The target is bacterial 4a-hydroxytetrahydrobiopterin dehydratase.

Target sequence: MKDALPWAEDGAGLHKTFVFDDFKAAIGFTVEVARLAEDADHHPDIDLRWNKVTLTLVTHSAGNKITEKDRSLADRIDKIPAETVALRTQGVFTLDWTA

Starting minibinder: GRRFRLDDPEKQRAIEEALAAAERVAEDEDADATEAFDRLAEAFRQLLASPPFEDWPIRLRPDPGGRRVSSSELRALIYLFFTLRALAQ

This is the structural model for those sequences.
Amino acid sequence: MKDALPWAEDGAGLHKTFVFDDFKAAIGFTVEVARLAEDADHHPDIDLRWNKVTLTLVTHSAGNKITEKDRSLADRIDKIPAETVALRTQGVFTLDWTA
Amino acid sequence: GRRFRLDDPEKQRAIEEALAAAERVAEDEDADATEAFDRLAEAFRQLLASPPFEDWPIRLRPDPGGRRVSSSELRALIYLFFTLRALAQ
Repeated sequence: MKDALPWAEDGAGLHKTFVFDDFKAAIGFTVEVARLAEDADHHPDIDLRWNKVTLTLVTHSAGNKITEKDRSLADRIDKIPAETVALRTQGVFTLDWTA
Repeated sequence: GRRFRLDDPEKQRAIEEALAAAERVAEDEDADATEAFDRLAEAFRQLLASPPFEDWPIRLRPDPGGRRVSSSELRALIYLFFTLRALAQ
């Protein structure tokens, strides 16, 4: 798979919408994005609309500008393996997360 | 730095009630989970508007098109909640 699809860049930041087959896959992706954000200590805006996840990356502490933190995290997000999304999605089907 | 604060007793009770109801519905794989999903999603949005998440904007926008929600979709929302809570601790 070519990974040449760019993030859209404007005055509000880097933006990309990821579209999934269903809600469960969108959740699996969102979970992995959240893990990457915590690891990087840099958090995208996340807009979860059923099967679509729109991410916005910008650095507020830099005066709302795009920085290397944004570009680095965008690259990591683009490289999330499909099997990692599937693994996170599998957590939906187990009963071990019920109270 | 990943402190998660549930310092509003009303929001905590709302999410706990919605979660308990959702977990019971999710046990039936054939259930129409739409109402339980909507209740949990609303409680979850209120939680996400609170610290520490107000500095990390995460928005849940359920499908407004009248689509029925399955138990597996409800489980997905429950899973996201537990994941975010765990990451915040």

All structures and binding outcomes here are computed predictions, not measurements.

What happens with arginine in place of the binder's Tyr79?

The mutation is expected to hurt binding. From the fourth helix, tyrosine rests against the target's Val31, Arg88 and Gly91 and hydrogen-bonds to the Arg88 backbone. Arginine makes only a backbone hydrogen bond to Gly91, probably a poor trade for the ring's packing. The starting design remains the template, the best design so far, on which each round builds.

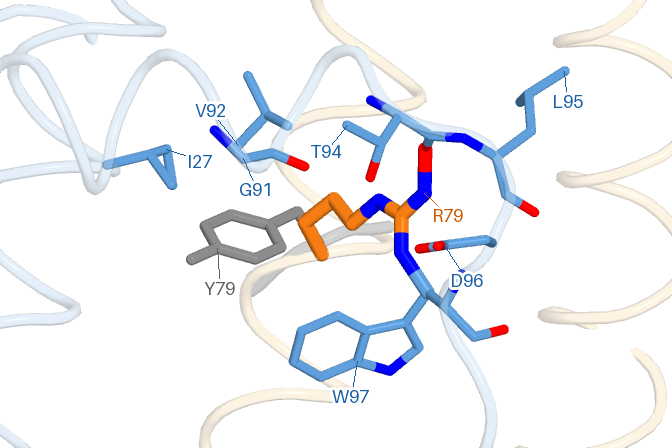
Arginine in place of Tyr79 near the target's Gly91 and Val92, with the old side chain gray, the new one orange and target residues blue. Only one of the repeated predictions is pictured each time, with dashes for its possible hydrogen bonds; some don't hold up in repeat predictions, and the text doesn't count them.

How does asparagine fare in place of Glu73, on the same binder helix?

It is expected to hurt, and is dropped. Both side chains lie against the target's Phe23 and Trp50, so the local contacts do not explain the result. Elsewhere, the binder's Arg61 stops packing against the target's Asp47.

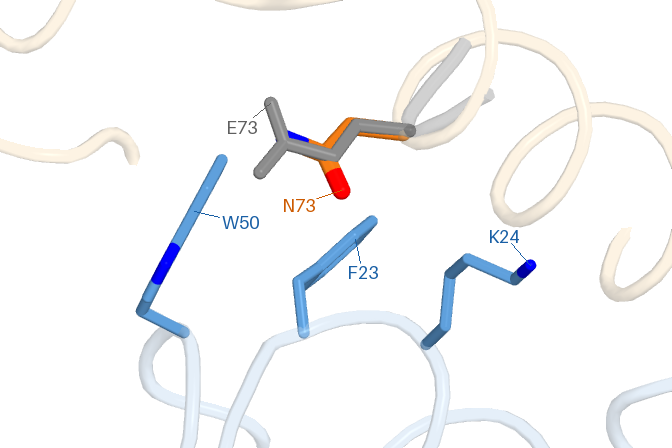
Asparagine in place of Glu73, with the target's Phe23, Lys24 and Trp50.

What about arginines in place of both Pro57 and Pro64, in the binder's loops?

Together they are expected to help, and both enter the template. Arg57 keeps proline's packing on the target's Asp45 and its backbone hydrogen bond with Ile46. It adds a salt bridge to Asp45, a hydrogen bond to the His43 backbone and contact with His60. Arg64 reaches the target's Trp50, where proline had no steady partner. Either mutation could account for the gain.

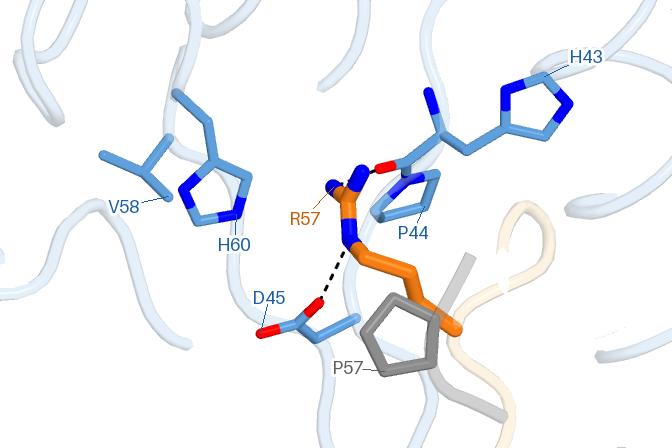
Arginine in place of Pro57, with the target's His43, Asp45 and His60.

Does anything change with alanine in place of the binder's Asp55 and glutamine in place of Arg67?

The pair is expected to make little difference, so the template stands. Alanine, like aspartate, only grazes the target's His43. Glutamine gives up arginine's contact with the target's Trp50, which may be dispensable because other binder residues also cover that ring.

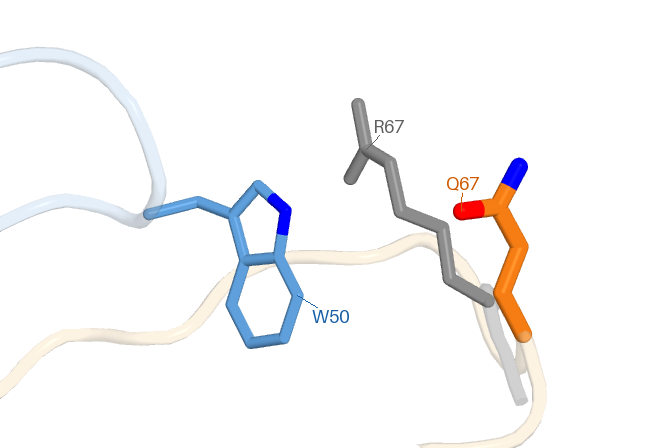
Glutamine in place of Arg67, with the target's Trp50.

What does aspartate do in place of Ala76, in the binder's fourth helix?

This mutation is expected to hurt and is not kept. Alanine nestles among the target's Phe23, Lys24, Ile27 and Val92, while aspartate touches only the first two. A charged group probably sits badly in such a largely nonpolar spot, even with a lysine nearby.

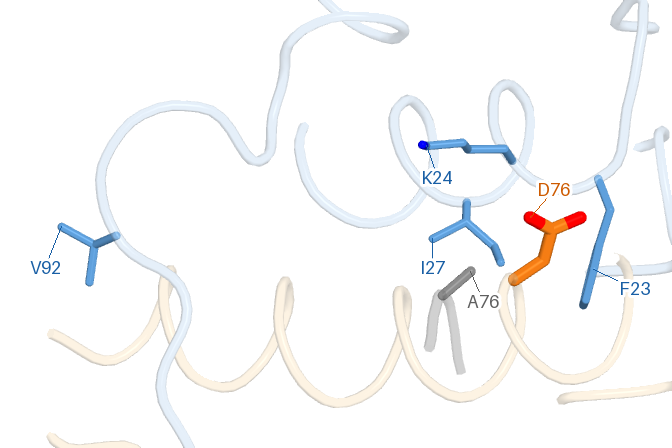
Aspartate in place of Ala76, with the target's Phe23, Lys24, Ile27 and Val92.

Suppose the binder has tyrosine in place of Phe37 and glutamine in place of Arg57?

Predicted binding stays about level, and neither is adopted. Tyrosine meets the target's Phe23 and Trp50 just as phenylalanine does. Glutamine loses the salt bridge to the target's Asp45 but hydrogen-bonds to His60. Meanwhile the binder's Arg59 pairs with Asp45, which may compensate.

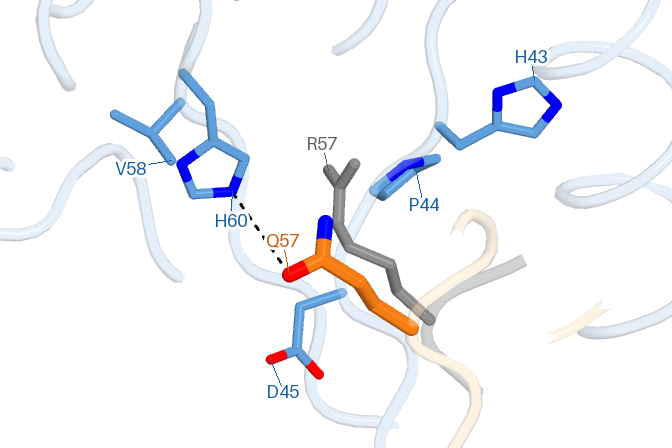
Glutamine in place of Arg57, with the target's His43, Asp45 and His60.

How does a round go with phenylalanine in place of the binder's Ala76 and alanine in place of Phe82?

The combination is expected to hurt, leaving the template as it is. Phe76 touches the target's Phe23, Lys24 and Ile27 but misses Val92, and Ala82 loses a faint contact with the target's Leu95. The site around position 76 may suit a small side chain, though this round cannot separate the two mutations.

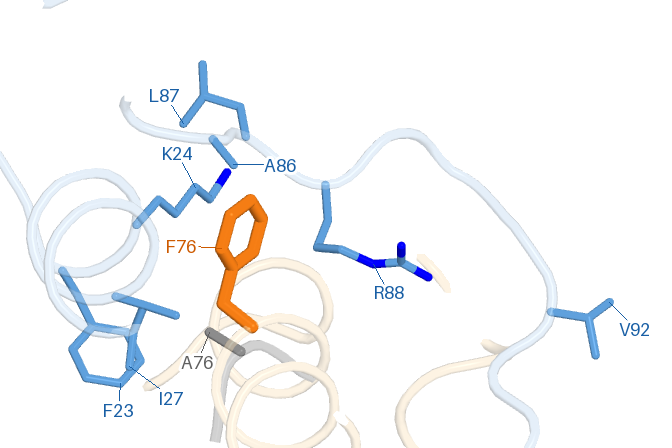
Phenylalanine in place of Ala76, with the target's Phe23, Lys24, Ile27 and Val92.

And lysine in place of Asp55, in the binder's third helix?

Lysine is expected to help, and it joins the template. Aspartate merely brushes the target's His43, whereas lysine forms a salt bridge with the target's Glu38. Since alanine here changed little in an earlier paired round, the benefit likely comes from the new charge pair more than from removing the acid.

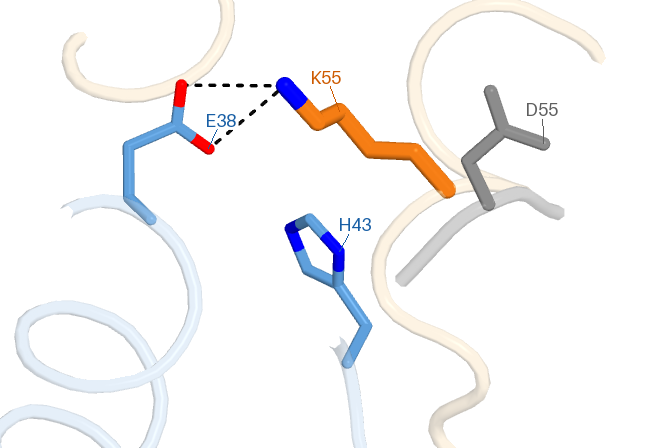
Lysine in place of Asp55, with the target's Glu38 and His43.

What follows from phenylalanine in place of the binder's Lys55, with glutamate in place of Pro62?

These mutations are expected to hurt, and both are discarded. Phenylalanine leans on the target's His43 but gives up the Glu38 salt bridge. Loop position 62 has no steady target contact either way, so the lost bridge is the likelier cause.

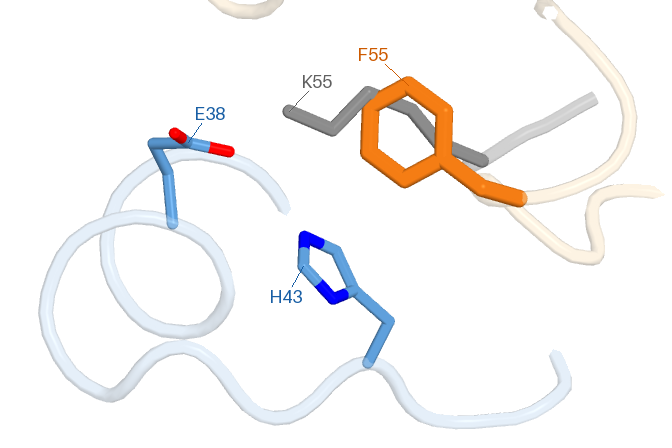
Phenylalanine in place of Lys55, with the target's Glu38 and His43.

What is the effect of phenylalanine in place of the binder's Trp56 and glycine in place of Arg75?

The pair is expected to help and is carried forward. Tryptophan lies against the target's Ala34, Glu38 and His43, and the smaller ring keeps only Glu38. In the fourth helix, glycine trades arginine's packing on the target's Trp97 for a light touch on Val92 and Phe93. The contacts thin out, so they offer no clear reason for the gain.

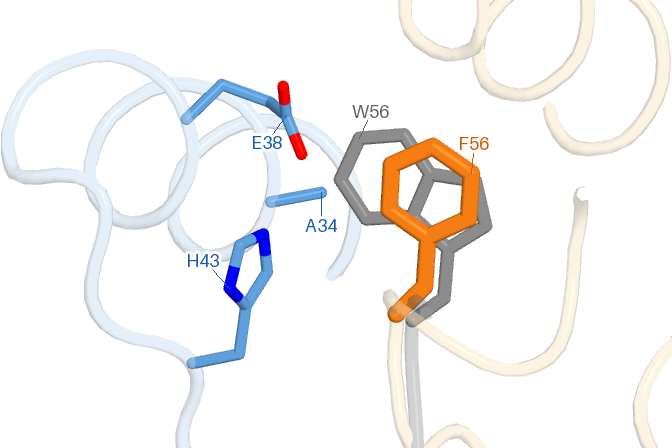
Phenylalanine in place of Trp56, with the target's Ala34, Glu38 and His43.

What if proline returns in place of the binder's Arg57, alongside threonine in place of Ser70?

This round is expected to hurt, so the template holds. Proline retains the backbone bond with the target's Ile46 and packing on Asp45, but loses the Asp45 salt bridge and the contacts with His43, Pro44 and His60. Neither residue at position 70 steadily touches the target, which points to position 57 as the probable cause.

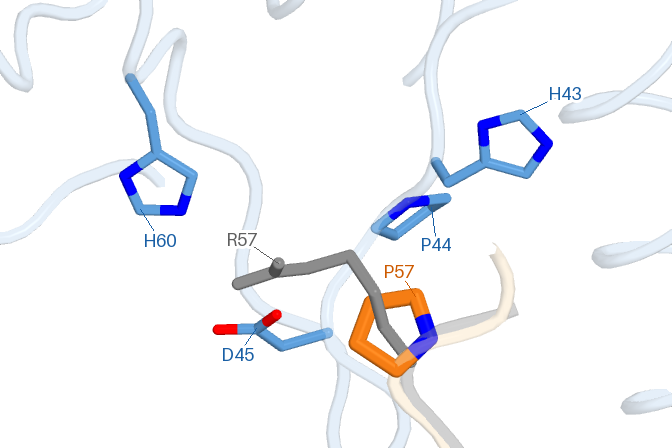
Proline in place of Arg57, with the target's His43, Pro44, Asp45 and His60.

How does the binder's strand take tyrosine in place of Arg61?

The mutation is expected to be roughly neutral and is left out. Tyrosine preserves the packing on the target's Asp47 and Arg49 and the backbone bond with Leu48. It loses a salt bridge to Asp47 but also removes a positive charge close to Arg49, and these effects may cancel.

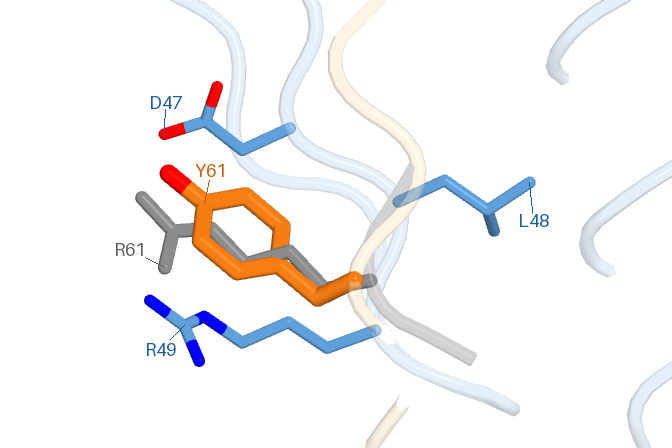
Tyrosine in place of Arg61, with the target's Asp47, Leu48 and Arg49.

Does it matter if the binder has lysine in place of Arg57?

Little change in binding is expected, and arginine stays. Lysine also bridges to the target's Asp45 and packs along His43 and Pro44, exchanging the His60 hydrogen bond for one to the His43 backbone. Taken with the glutamine round, this suggests that several long polar side chains can serve here.

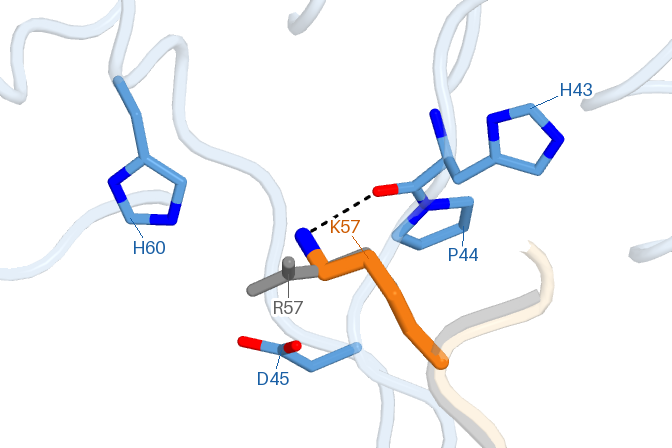
Lysine in place of Arg57, with the target's His43, Pro44, Asp45 and His60.

What comes of aspartate in place of the binder's Lys55 and tryptophan in place of Phe56?

Restoring these starting residues is expected to hurt badly, and neither is retained. Aspartate breaks the salt bridge and puts an acid back near the target's Glu38, while tryptophan packs on Glu38 as phenylalanine does. The binder's Arg57 also slips off the target's His43 and Pro44. The charge reversal probably contributes, but the larger ring may share the cost.

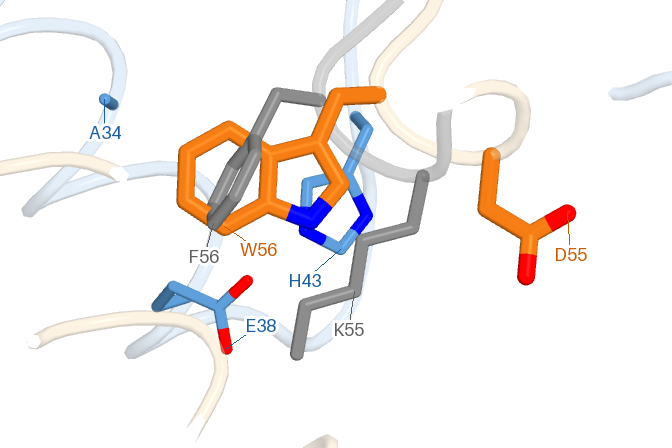
Aspartate in place of Lys55 and tryptophan in place of Phe56, with the target's Ala34, Glu38 and His43.

How about lysine in place of the binder's Leu60 and phenylalanine in place of Leu84?

Together they are expected to hurt severely, and the template is unchanged. On the binder's strand, leucine packs against the target's Leu48, but lysine finds no steady partner. Position 84 only skims the target's Ala34 with either residue. The binder shifts on the target, pulling its Lys55 and Phe56 away from Glu38, plausibly because a charge has displaced a nonpolar anchor.

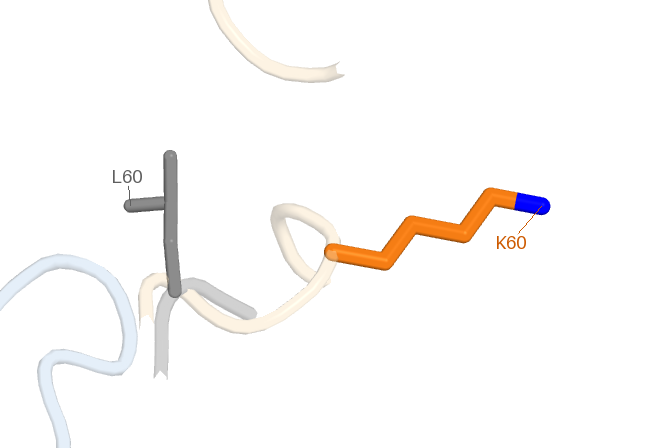
Lysine in place of Leu60, with the old binder laid onto the new pose and no target residue close enough to draw.

What results from glutamate in place of the binder's Asp63 and tyrosine in place of Leu80?

The two are expected to hurt and are set aside. Glutamate keeps the salt bridge to the target's Arg49 but no longer packs against it. Leucine touches the target's Ile27, and tyrosine extends to Thr30, Val31 and Leu48 as well. However, the binder's Glu73, Ala76 and Tyr79 each lose contact with part of the target's helix, so the bulky ring may be crowding the interface.

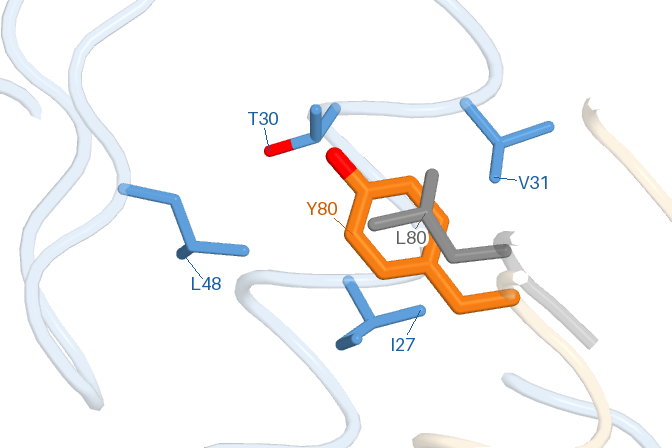
Tyrosine in place of Leu80, with the target's Ile27, Thr30, Val31 and Leu48.

Which design comes out best?

It is the template carrying Lys55, Phe56, Arg57, Arg64 and Gly75. It is predicted to bind far better than the starting design, with a confidently modelled interface.

Final sequence: GRRFRLDDPEKQRAIEEALAAAERVAEDEDADATEAFDRLAEAFRQLLASPPFEKFRIRLRPDRGGRRVSSSELGALIYLFFTLRALAQ

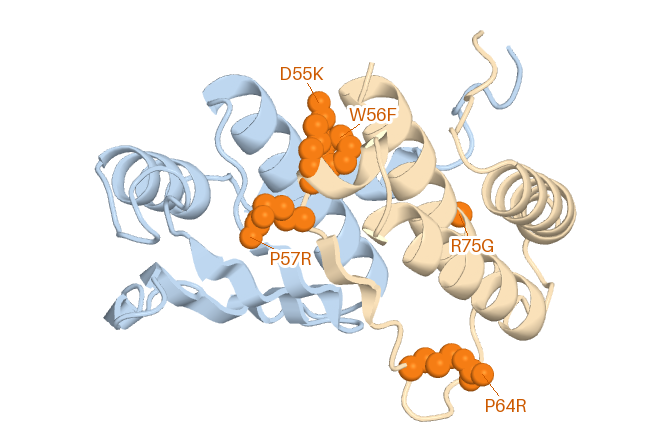
The final complex, with the target pale blue, the binder pale orange and side chains that differ from the start as orange spheres.

What does this target want from a binder?

The predictions favor a strand whose backbone, at binder positions 57, 59 and 61, pairs with the target's Ile46 and Leu48, backed by nonpolar Ile58 and Leu60. Around it, they favor lysine at 55 facing the target's Glu38, a long polar or basic side chain at 57 beside Asp45, and retaining Asp63 opposite Arg49. Position 61 accepts arginine or tyrosine.

They also favor close packing on the target's Phe23, Ile27, Val31 and Trp50, supplied by an aromatic ring at binder position 37 and by Glu73, small Ala76, Tyr79 and Leu80. Phe56, Gly75 and Arg64 are worth keeping, though each arrived with another mutation.

The modelled results argue against an acid at 55 or 76, arginine at 79 and asparagine at 73. With less certainty, because the mutations came in pairs, they also discourage proline at 57, a charge at 60 and bulky rings at 55, 76 or 80.